Mutating a nanobody against a Rhodobacterales copper-binding protein

The target, a copper-binding protein from Rhodobacterales: MTISTRRQFLQLATGLLAAPALIRSAHAAGHVRLPVTIQNFAFAPADVELGAGDFVVFTNADGAPHTATANDGFFDSGRLNQGDSFEVRMTDAGEFTYFCQFHPNMTGVIRVT

The starting binder, a 122-residue nanobody: QVQLQESGGGLVQPGGSLRLSCSASGSISSLDTMGWYRQALGKQRELVANIESGGDARYIDSVKGRFTISRDNAKNMVYLQMNSLKPEDTAVYFCNAQEYSGSTRINPPRYWGQGTQVTVSS

Predicted starting complex, target first:
């Protein structure tokens, strides 16, 4: 919500003012790589927004194994042991729900504009 | 370039069985995870089961105990044995394969078959 990509509210002034989101980083030369940490049987952050062509990087910080598996098949990390990571480039606009196959109530969503 | 082709779909009565097969051809030496997804009429496509090249298989809860995924790496085949079929299993079933990415941070290419219809008549 608060980092180099962005969002919807920050009512603080824009520009150099701290606000949303946005601090949205420009897409001039490269794409954002947004980290999602898997810890305490949760994806953090669980709900993320980014632009087409940006990346999400999952890293498992739990001792238990996890996956990041999209319901519709857009991506599947496979088994991530502690310290493993998986990067996915989000090439298509849309909403991508995903879950852990070992712990199906662990869920998240990636919204791509 | 990888081509996937499914077979084994059909019409079956509730409680019956079917075995789906998927053959992979083309540049297949880098394939890792293979699996089955299904899409019922008017529904979003959903995962059914997948299996890594090392043999780890995983299933969604609604098919556990009824479906078994297996693969034959020498023949580049993946199979889905479907037992105790229910009307809610009616869908088009798609084979999916994902290339091994190694330790790179970029998701690997993925491939889809054309789908095979499974119909469980009530």
């Amino acid at each position: 919500m608060t980092i180099s990509t962005r969002r919807q509210f920050l009512q603080l002034a824009t520009g150099l003012l701290a606000a949303p989101a946005l601090i949205r980083s420009a897409h001039a030369a490269g794409h954002v790589r947004l980290p999602v940490t898997i810890q305490n049987f949760a994806f953090a952050p669980a709900d993320v927004e980014l632009g087409a062509g940006d990346f999400v990087v999952f890293t498992n910080a739990d001792g238990a194994p996890h996956t990041a598996t999209a319901n519709d098949g857009f991506f599947d990390s496979g088994r991530l042991n502690q310290g493993d990571s998986f990067e996915v480039r989000m090439t298509d606009a849309g909403e991508f729900t995903y879950f852990c196959q070992f712990h199906p109530n662990m869920t998240g969503v990636i919204r791509v504009t | 370039q990888v081509q996937l082709q499914e077979s084994g779909g059909g019409l079956v009565q509730p409680g019956g069985s079917l075995r789906l097969s998927c053959s992979a051809s083309g540049s297949i030496s880098s394939l890792d995870t293979m699996g089955w997804y299904r899409q019922a009429l008017g529904k979003q496509r959903e995962l059914v089961a997948n299996i890594e090249s090392g043999g780890d298989a995983r299933y969604i809860d609604s098919v556990k105990g009824r479906f078994t995924i297996s693969r034959d790496n020498a023949k580049n085949m993946v199979y889905l044995q479907m037992n105790s079929l229910k009307p809610e299993d009616t869908a088009v079933y798609f084979c999916n394969a994902q290339e091994y990415s190694g330790s790179t941070r970029i998701n690997p290419p993925r491939y889809w078959g054309q789908g095979t219809q499974v119909t469980v008549s009530s």

The site runs from target Thr69 to Leu80, a loop stretch, along the strand from Gly83 to Arg89, and takes in Phe99, Gln101, Phe102 and Pro104. At the start, the nanobody's framework lay against target Asn71 to Gly73, CDR2 faced Asp76, Arg79 and Gln101, and CDR3 paired with the strand. Numbering is sequential along each chain, with no antibody scheme.

All structures and changes in binding here were computed, and none was measured. Mutations were always in the binder, and each variant was compared with the parent sequence, meaning the best design up to that point.

The predicted grip of the Gln98→Lys variant on the target loosened. In CDR3, Gln98 had hydrogen-bonded to the backbone of target Asp76. Lysine beside an aspartate looks like an easy salt bridge, but it only grazed Asp76, apparently giving up the hydrogen bond for nothing.

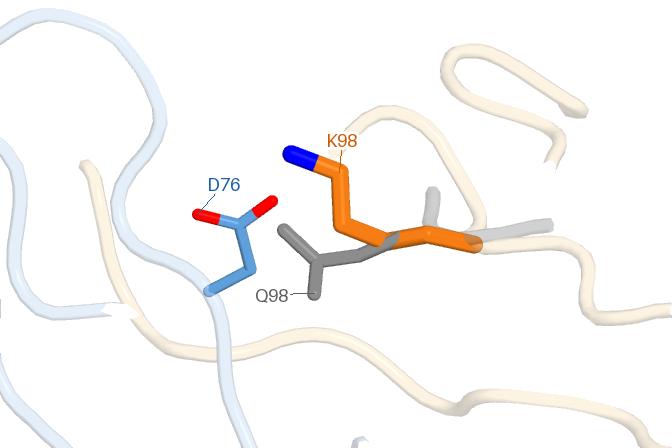
Gln98→Lys beside target Asp76, with the old side chain gray, the new one orange and the target blue. The close-ups each come from a single predicted structure, whose polar contacts are dashed; the text follows the consensus of the predictions, so the two can differ.

Under Asn50→Tyr, predicted affinity went down sharply. This CDR2 asparagine had hydrogen-bonded to target Asp76 and Gln101. The variant could not be placed reliably, but a likely explanation is that a bulky ring cannot do the job of a short amide between those residues.

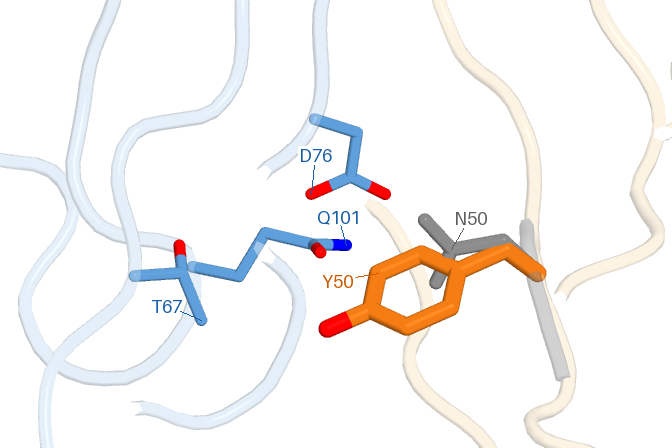
Asn50→Tyr, laid onto the earlier pose, with target Thr67, Asp76 and Gln101.

With Asn107→Phe, modelled binding was diminished. Asn107 in CDR3 had rested against target Phe86 and Val88, paired backbone to backbone with Glu87, and hydrogen-bonded to the backbone of Arg89. Phenylalanine might suit the greasy neighbours, but its side chain cannot make that last bond. The resulting pose was too uncertain to confirm this as the cause.

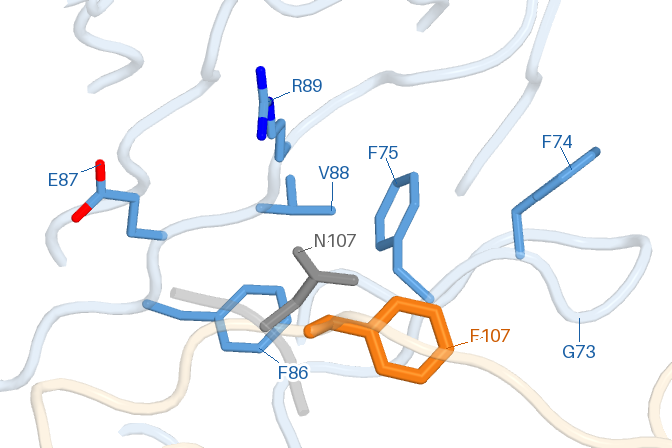
Asn107→Phe with target Phe74, Phe86, Glu87, Val88 and Arg89.

The computed grip of the Gln98→Lys + Tyr100→Leu variant slackened, and no dependable pose emerged. Binder Tyr100, also in CDR3, had no lasting contact with the target. Replacing it did not make up for the lysine, which again removed the glutamine that bonded to target Asp76.

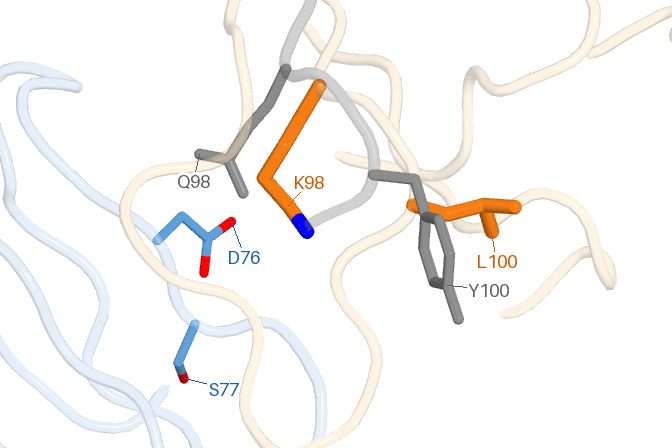
Gln98→Lys + Tyr100→Leu with target Asp76 and Ser77.

Under Tyr59→Trp + Gln98→Leu, predicted affinity went up a great deal, and this became the parent sequence. Position 59 in CDR2 made no steady target contact with either ring. Leu98 packed against target Asp76 in place of the old hydrogen bond, so a compact nonpolar side chain may fit here better than a long polar one.

Elsewhere, binder Glu52 gained a salt bridge to target Arg79, binder Arg105 gained one to Asp84, and binder Ser103 paired with the backbone of Ser85. Binder Asn50 lost its bond to Asp76, and binder Arg110 came off Phe74. This variant alone could not show which mutation was responsible.

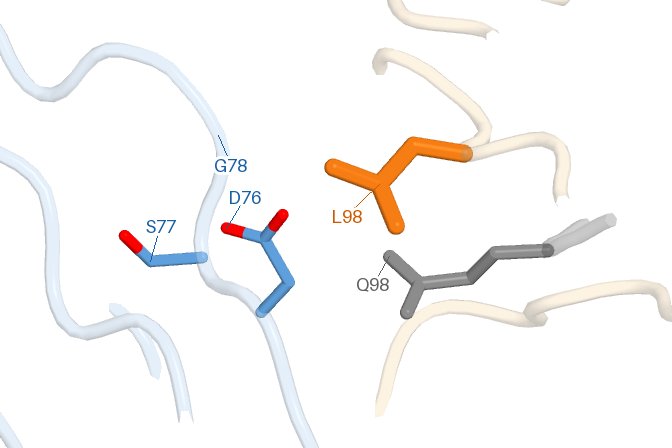
Gln98→Leu with target Asp76, Ser77 and Gly78.

Arg105→Leu + Ile106→Leu left modelled binding greatly diminished, with no trustworthy pose. In the parent sequence, CDR3 Arg105 bridged to target Asp84, hydrogen-bonded to the backbones of Ser77 and Arg79, packed on Leu80 and Phe86, and paired its own backbone with Ser85 and Glu87. Binder Ile106 only brushed Glu87. Losing the arginine's charge and reach is the likelier cause, though both residues changed.

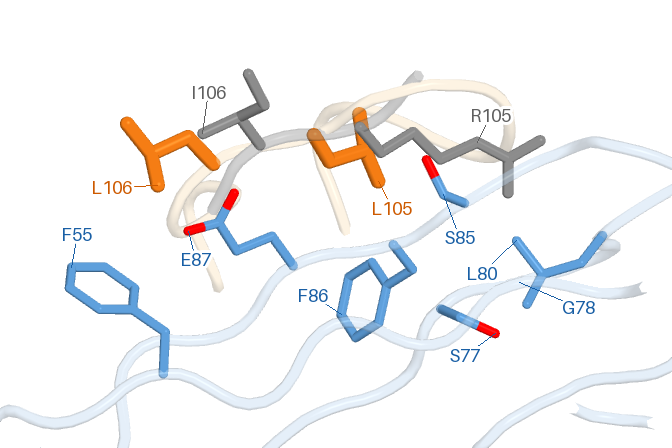
Arg105→Leu + Ile106→Leu with target Ser77, Leu80, Ser85, Phe86 and Glu87.

The predicted grip of the Ser103→Gly + Ile106→Ser variant loosened severely, and its placement was uncertain. Glycine can in principle keep Ser103's backbone bond to target Ser85. However, glycine adds flexibility and isoleucine favors extended strands, so either mutation may have made CDR3 less ready to pair with the target.

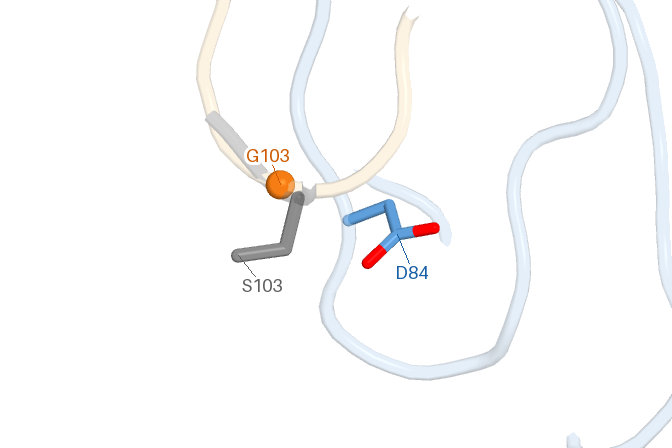
Ser103→Gly near target Asp84.

Under Arg105→Tyr + Ile106→Thr, expected affinity fell a long way, and the model did not settle on a pose. Threonine keeps isoleucine's branched shape, while tyrosine offers a ring that might pack on target Phe86. Neither supplies a positive charge for Asp84 or arginine's spread of hydrogen-bond donors.

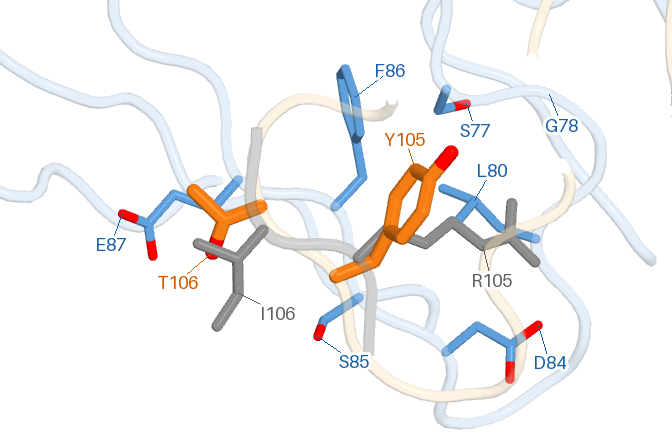
Arg105→Tyr + Ile106→Thr, laid onto the earlier pose, with target Ser77, Leu80, Asp84 and Phe86.

With Asp56→Glu + Asn107→Ile, predicted binding was much diminished. CDR2 Asp56 had formed a salt bridge with target Arg79, and glutamate keeps that charge on a longer arm. Isoleucine, like phenylalanine earlier, lacks an amide for the backbone of target Arg89. That makes position 107 suspect, but there was no reliable pose to check.

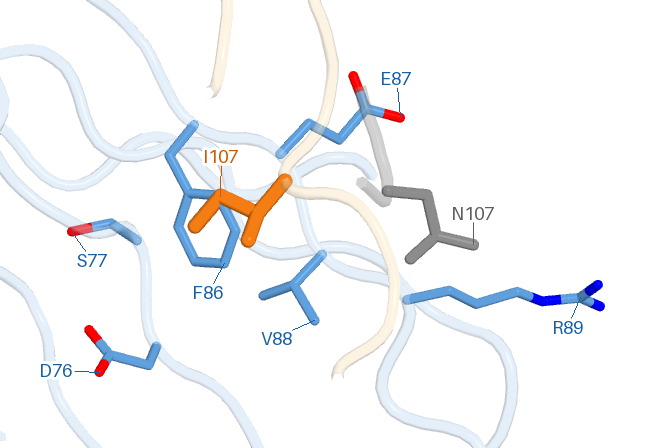
Asn107→Ile, laid onto the earlier pose, with target Phe86, Glu87, Val88 and Arg89.

The modelled grip of the Trp59→Tyr variant tightened, making it the parent sequence. Neither residue held a contact with the target, so the contacts don't explain the gain. The reversion did leave Gln98→Leu as the only difference from the start, which credits the earlier improvement to the leucine.

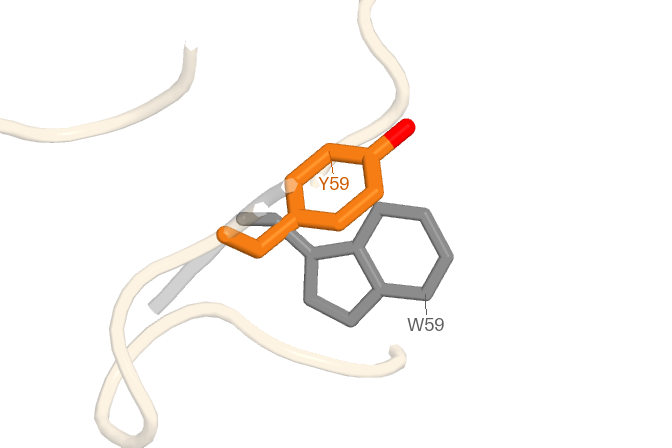
Trp59→Tyr, with no target residue close enough to be drawn.

Under Arg58→Thr + Arg105→Thr, computed affinity dropped steeply. CDR2 Arg58 had packed on target Gln101 and Phe102, while sitting near the like charge of target Arg79. Any relief from removing that repulsion was probably outweighed by lost packing and by threonine at 105 being too short and uncharged to engage Asp84. The binder's position was left in doubt.

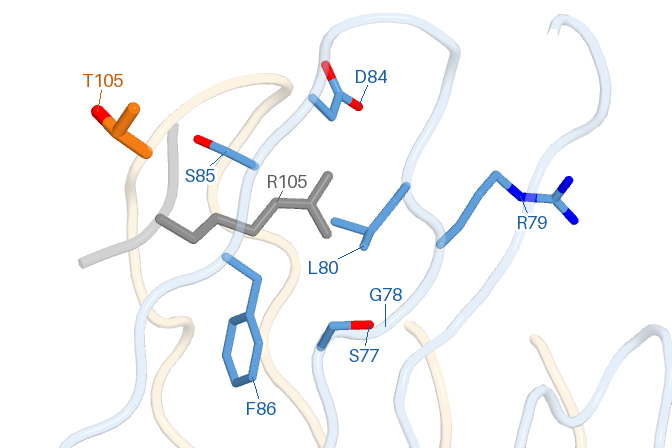
Arg105→Thr with target Ser77, Arg79, Leu80, Asp84 and Phe86.

Asp56→Glu + Ser103→Ile greatly diminished predicted binding, and the pose shifted. Glu56 kept the salt bridge to target Arg79, but Ile103 lost the backbone pairing with Ser85. Binder Glu52 lost its own bridge to Arg79, and framework Gln44 and Arg45 let go of target Asp72. Binder Arg58 gained a hydrogen bond to Gln101 and binder Arg110 packed on Phe74, evidently without compensating. The broken pairing hints at position 103, although the glutamate may have contributed.

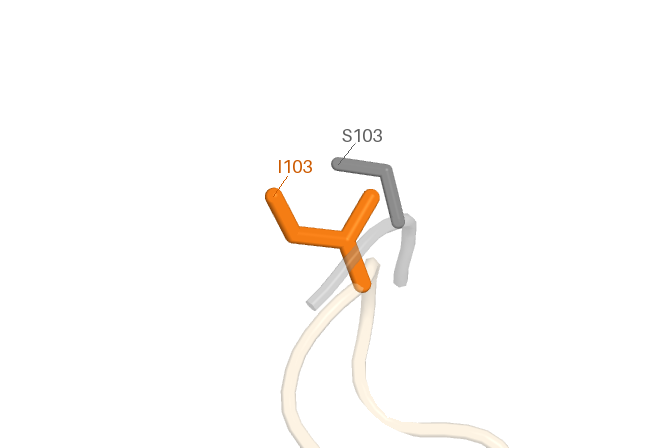
Ser103→Ile, with the old binder laid onto the new pose and no target residue near enough to draw.

The expected grip of the Ser103→Asp variant was far looser, with no convincing pose. Serine's contact with target Ser85 ran through the backbone, yet changing only its side chain was costly. Aspartate may disturb the local shape of CDR3, and it would also bring a negative charge near target Asp84.

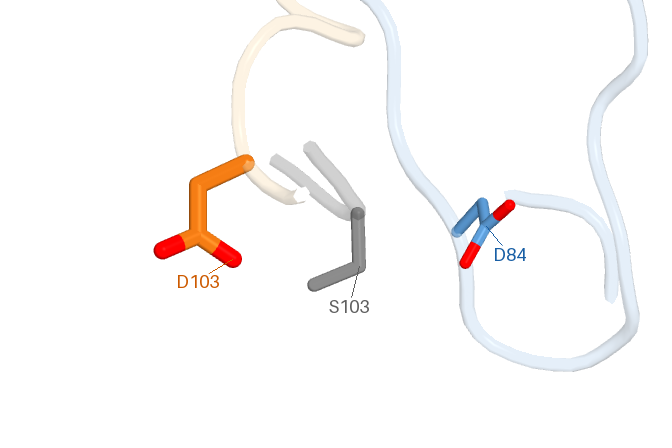
Ser103→Asp, laid onto the earlier pose, near target Asp84.

Under Arg58→Ser + Arg105→Ser, predicted affinity went down heavily and the docking was unreliable. As with the threonines, small hydroxyl side chains presumably could neither cover target Gln101 and Phe102 from position 58 nor span the gap from Ser77 to Asp84 from position 105.

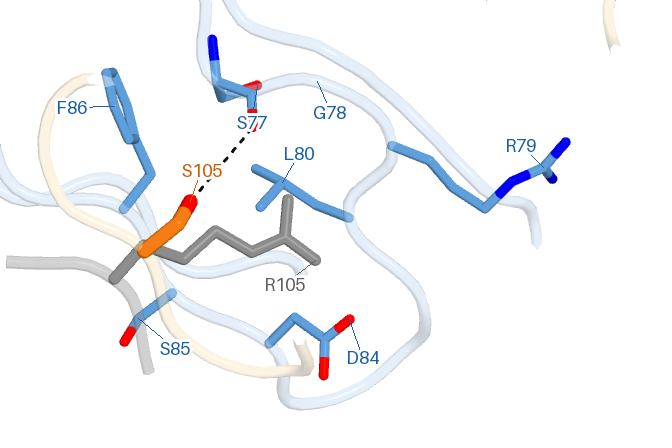
Arg105→Ser with target Ser77, Arg79, Leu80, Asp84 and Phe86.

With Asn50→Asp + Arg110→Ser, modelled binding was strongly diminished. In this parent sequence, Asn50 hydrogen-bonded to target Gln101, while CDR3 Arg110 bonded to the backbone of Gly73 and lay against Phe75. Aspartate would put like charge near target Asp76, and serine lacks arginine's reach. Without a clear pose or separate tests, either could be responsible.

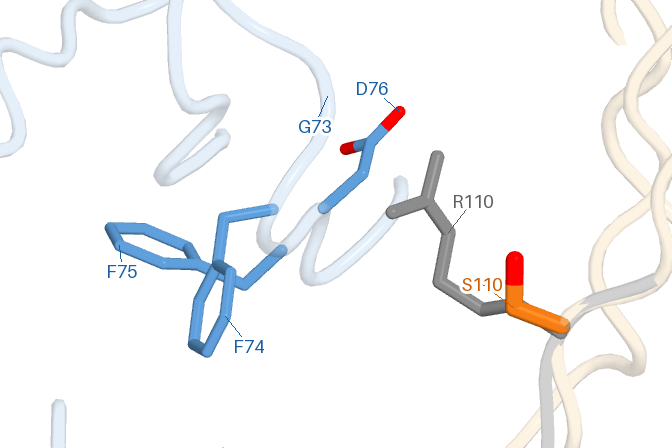
Arg110→Ser, laid onto the earlier pose, with target Gly73, Phe74, Phe75 and Asp76.

The predicted grip of the Ser103→Asn variant loosened a great deal. Asn103 only skimmed target Asp84 and Ser85, without the backbone pairing, and framework Gln44 came off target Asp72. Asparagine is neutral, so charge cannot be the whole story at 103. Serine's small size and backbone preferences may be what let the loop line up.

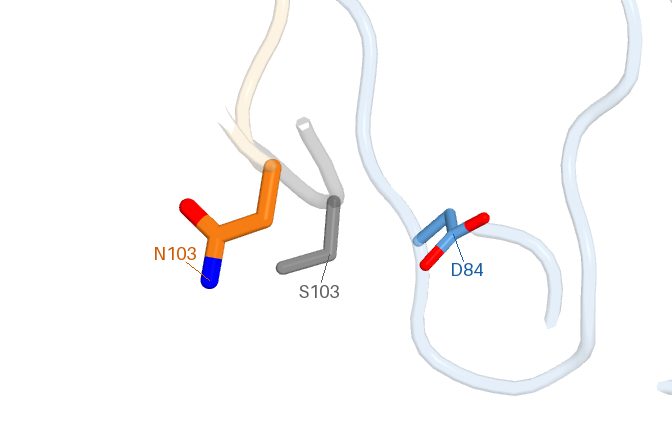
Ser103→Asn near target Asp84.

Under Arg58→Phe + Tyr100→Leu, computed affinity went up, and both mutations entered the parent sequence. Phe58 packed on target Phe99 and Gln101, where arginine had used Gln101 and Phe102, and the like-charge pairing with target Arg79 was gone. Leu100, like the tyrosine, made no steady contact. A neutral ring that preserves packing is a plausible explanation, but neither mutation was tested alone.

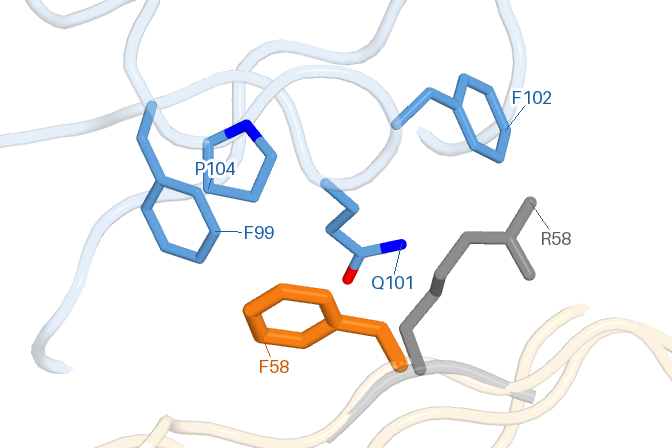
Arg58→Phe with target Phe99, Gln101, Phe102 and Pro104.

Ser103→Thr + Arg105→Leu left predicted binding much diminished. Thr103 stayed paired with target Ser85, and Leu105 kept its backbone bonds to Ser85 and Glu87 and its packing on Phe86. Gone were the links to Ser77, Arg79, Leu80 and Asp84, along with binder Glu52's packing on Arg79. Binder Thr104 gained a hydrogen bond to Ser85 and Ile106 packed on Glu87, but an intact strand pairing was apparently not enough.

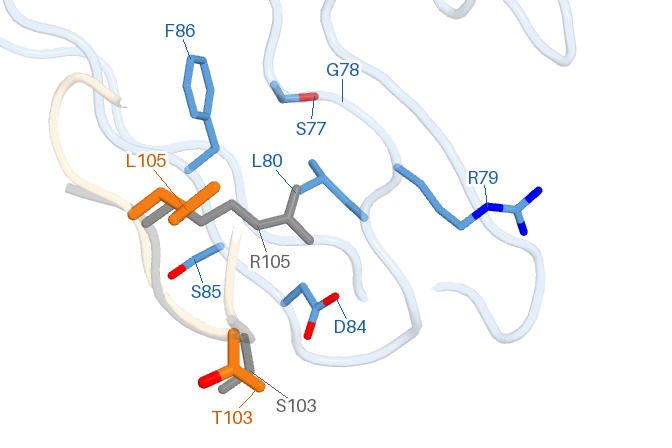
Ser103→Thr + Arg105→Leu with target Ser77, Arg79, Leu80, Asp84, Ser85 and Phe86.

The modelled grip of the Arg105→Leu variant loosened sharply. Leucine retained only the backbone bonds to target Ser85 and Glu87, and new packing of binder Ile106 on Glu87 did not make up the difference. This isolated the arginine side chain, whose ties to both the strand and the neighbouring target loop probably anchor CDR3.

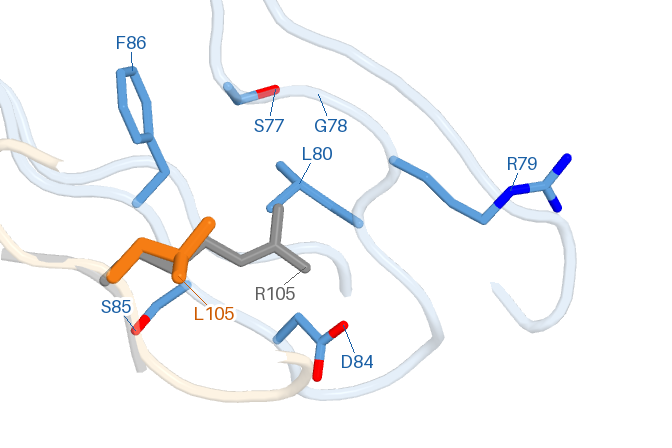
Arg105→Leu with target Ser77, Arg79, Leu80, Asp84 and Phe86.

The best design overall carried Arg58→Phe + Gln98→Leu + Tyr100→Leu. It was predicted to bind far better than the start, with a confidently modelled interface.

Its sequence: QVQLQESGGGLVQPGGSLRLSCSASGSISSLDTMGWYRQALGKQRELVANIESGGDAFYIDSVKGRFTISRDNAKNMVYLQMNSLKPEDTAVYFCNALELSGSTRINPPRYWGQGTQVTVSS

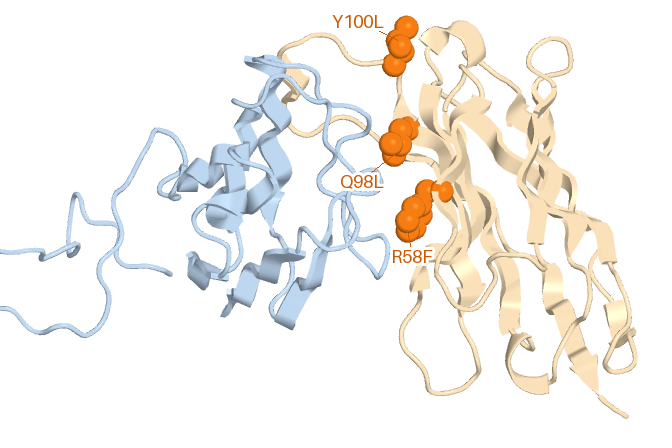
The final complex, with the target pale blue, the binder pale orange and the side chains that differ from the start as orange spheres.

For this target, the predictions favor a CDR3 that pairs with the Ser85 to Glu87 strand and carries the right side chains along it. Binder position 105 wants arginine, reaching target Asp84 and the backbones of Ser77 and Arg79. Position 103 did best as serine and 107 as asparagine, whose amide can bond to the backbone of target Arg89. Against target Asp76, leucine at binder 98 beat both glutamine and lysine.

In CDR2, the predictions favor a small amide at 50 and, less certainly, a neutral aromatic at 58 facing target Phe99 and Gln101. The best design also kept acidic residues at binder 52 and 56 for target Arg79, binder Arg110 against Gly73 and Phe75, and framework contacts along target Asn71 to Gly73, though none of these was tested alone. The changes to avoid are replacing Arg105, enlarging Ser103, putting a bulky ring at 50 or a hydrophobe at 107, and adding a charge just because an opposite one lies nearby.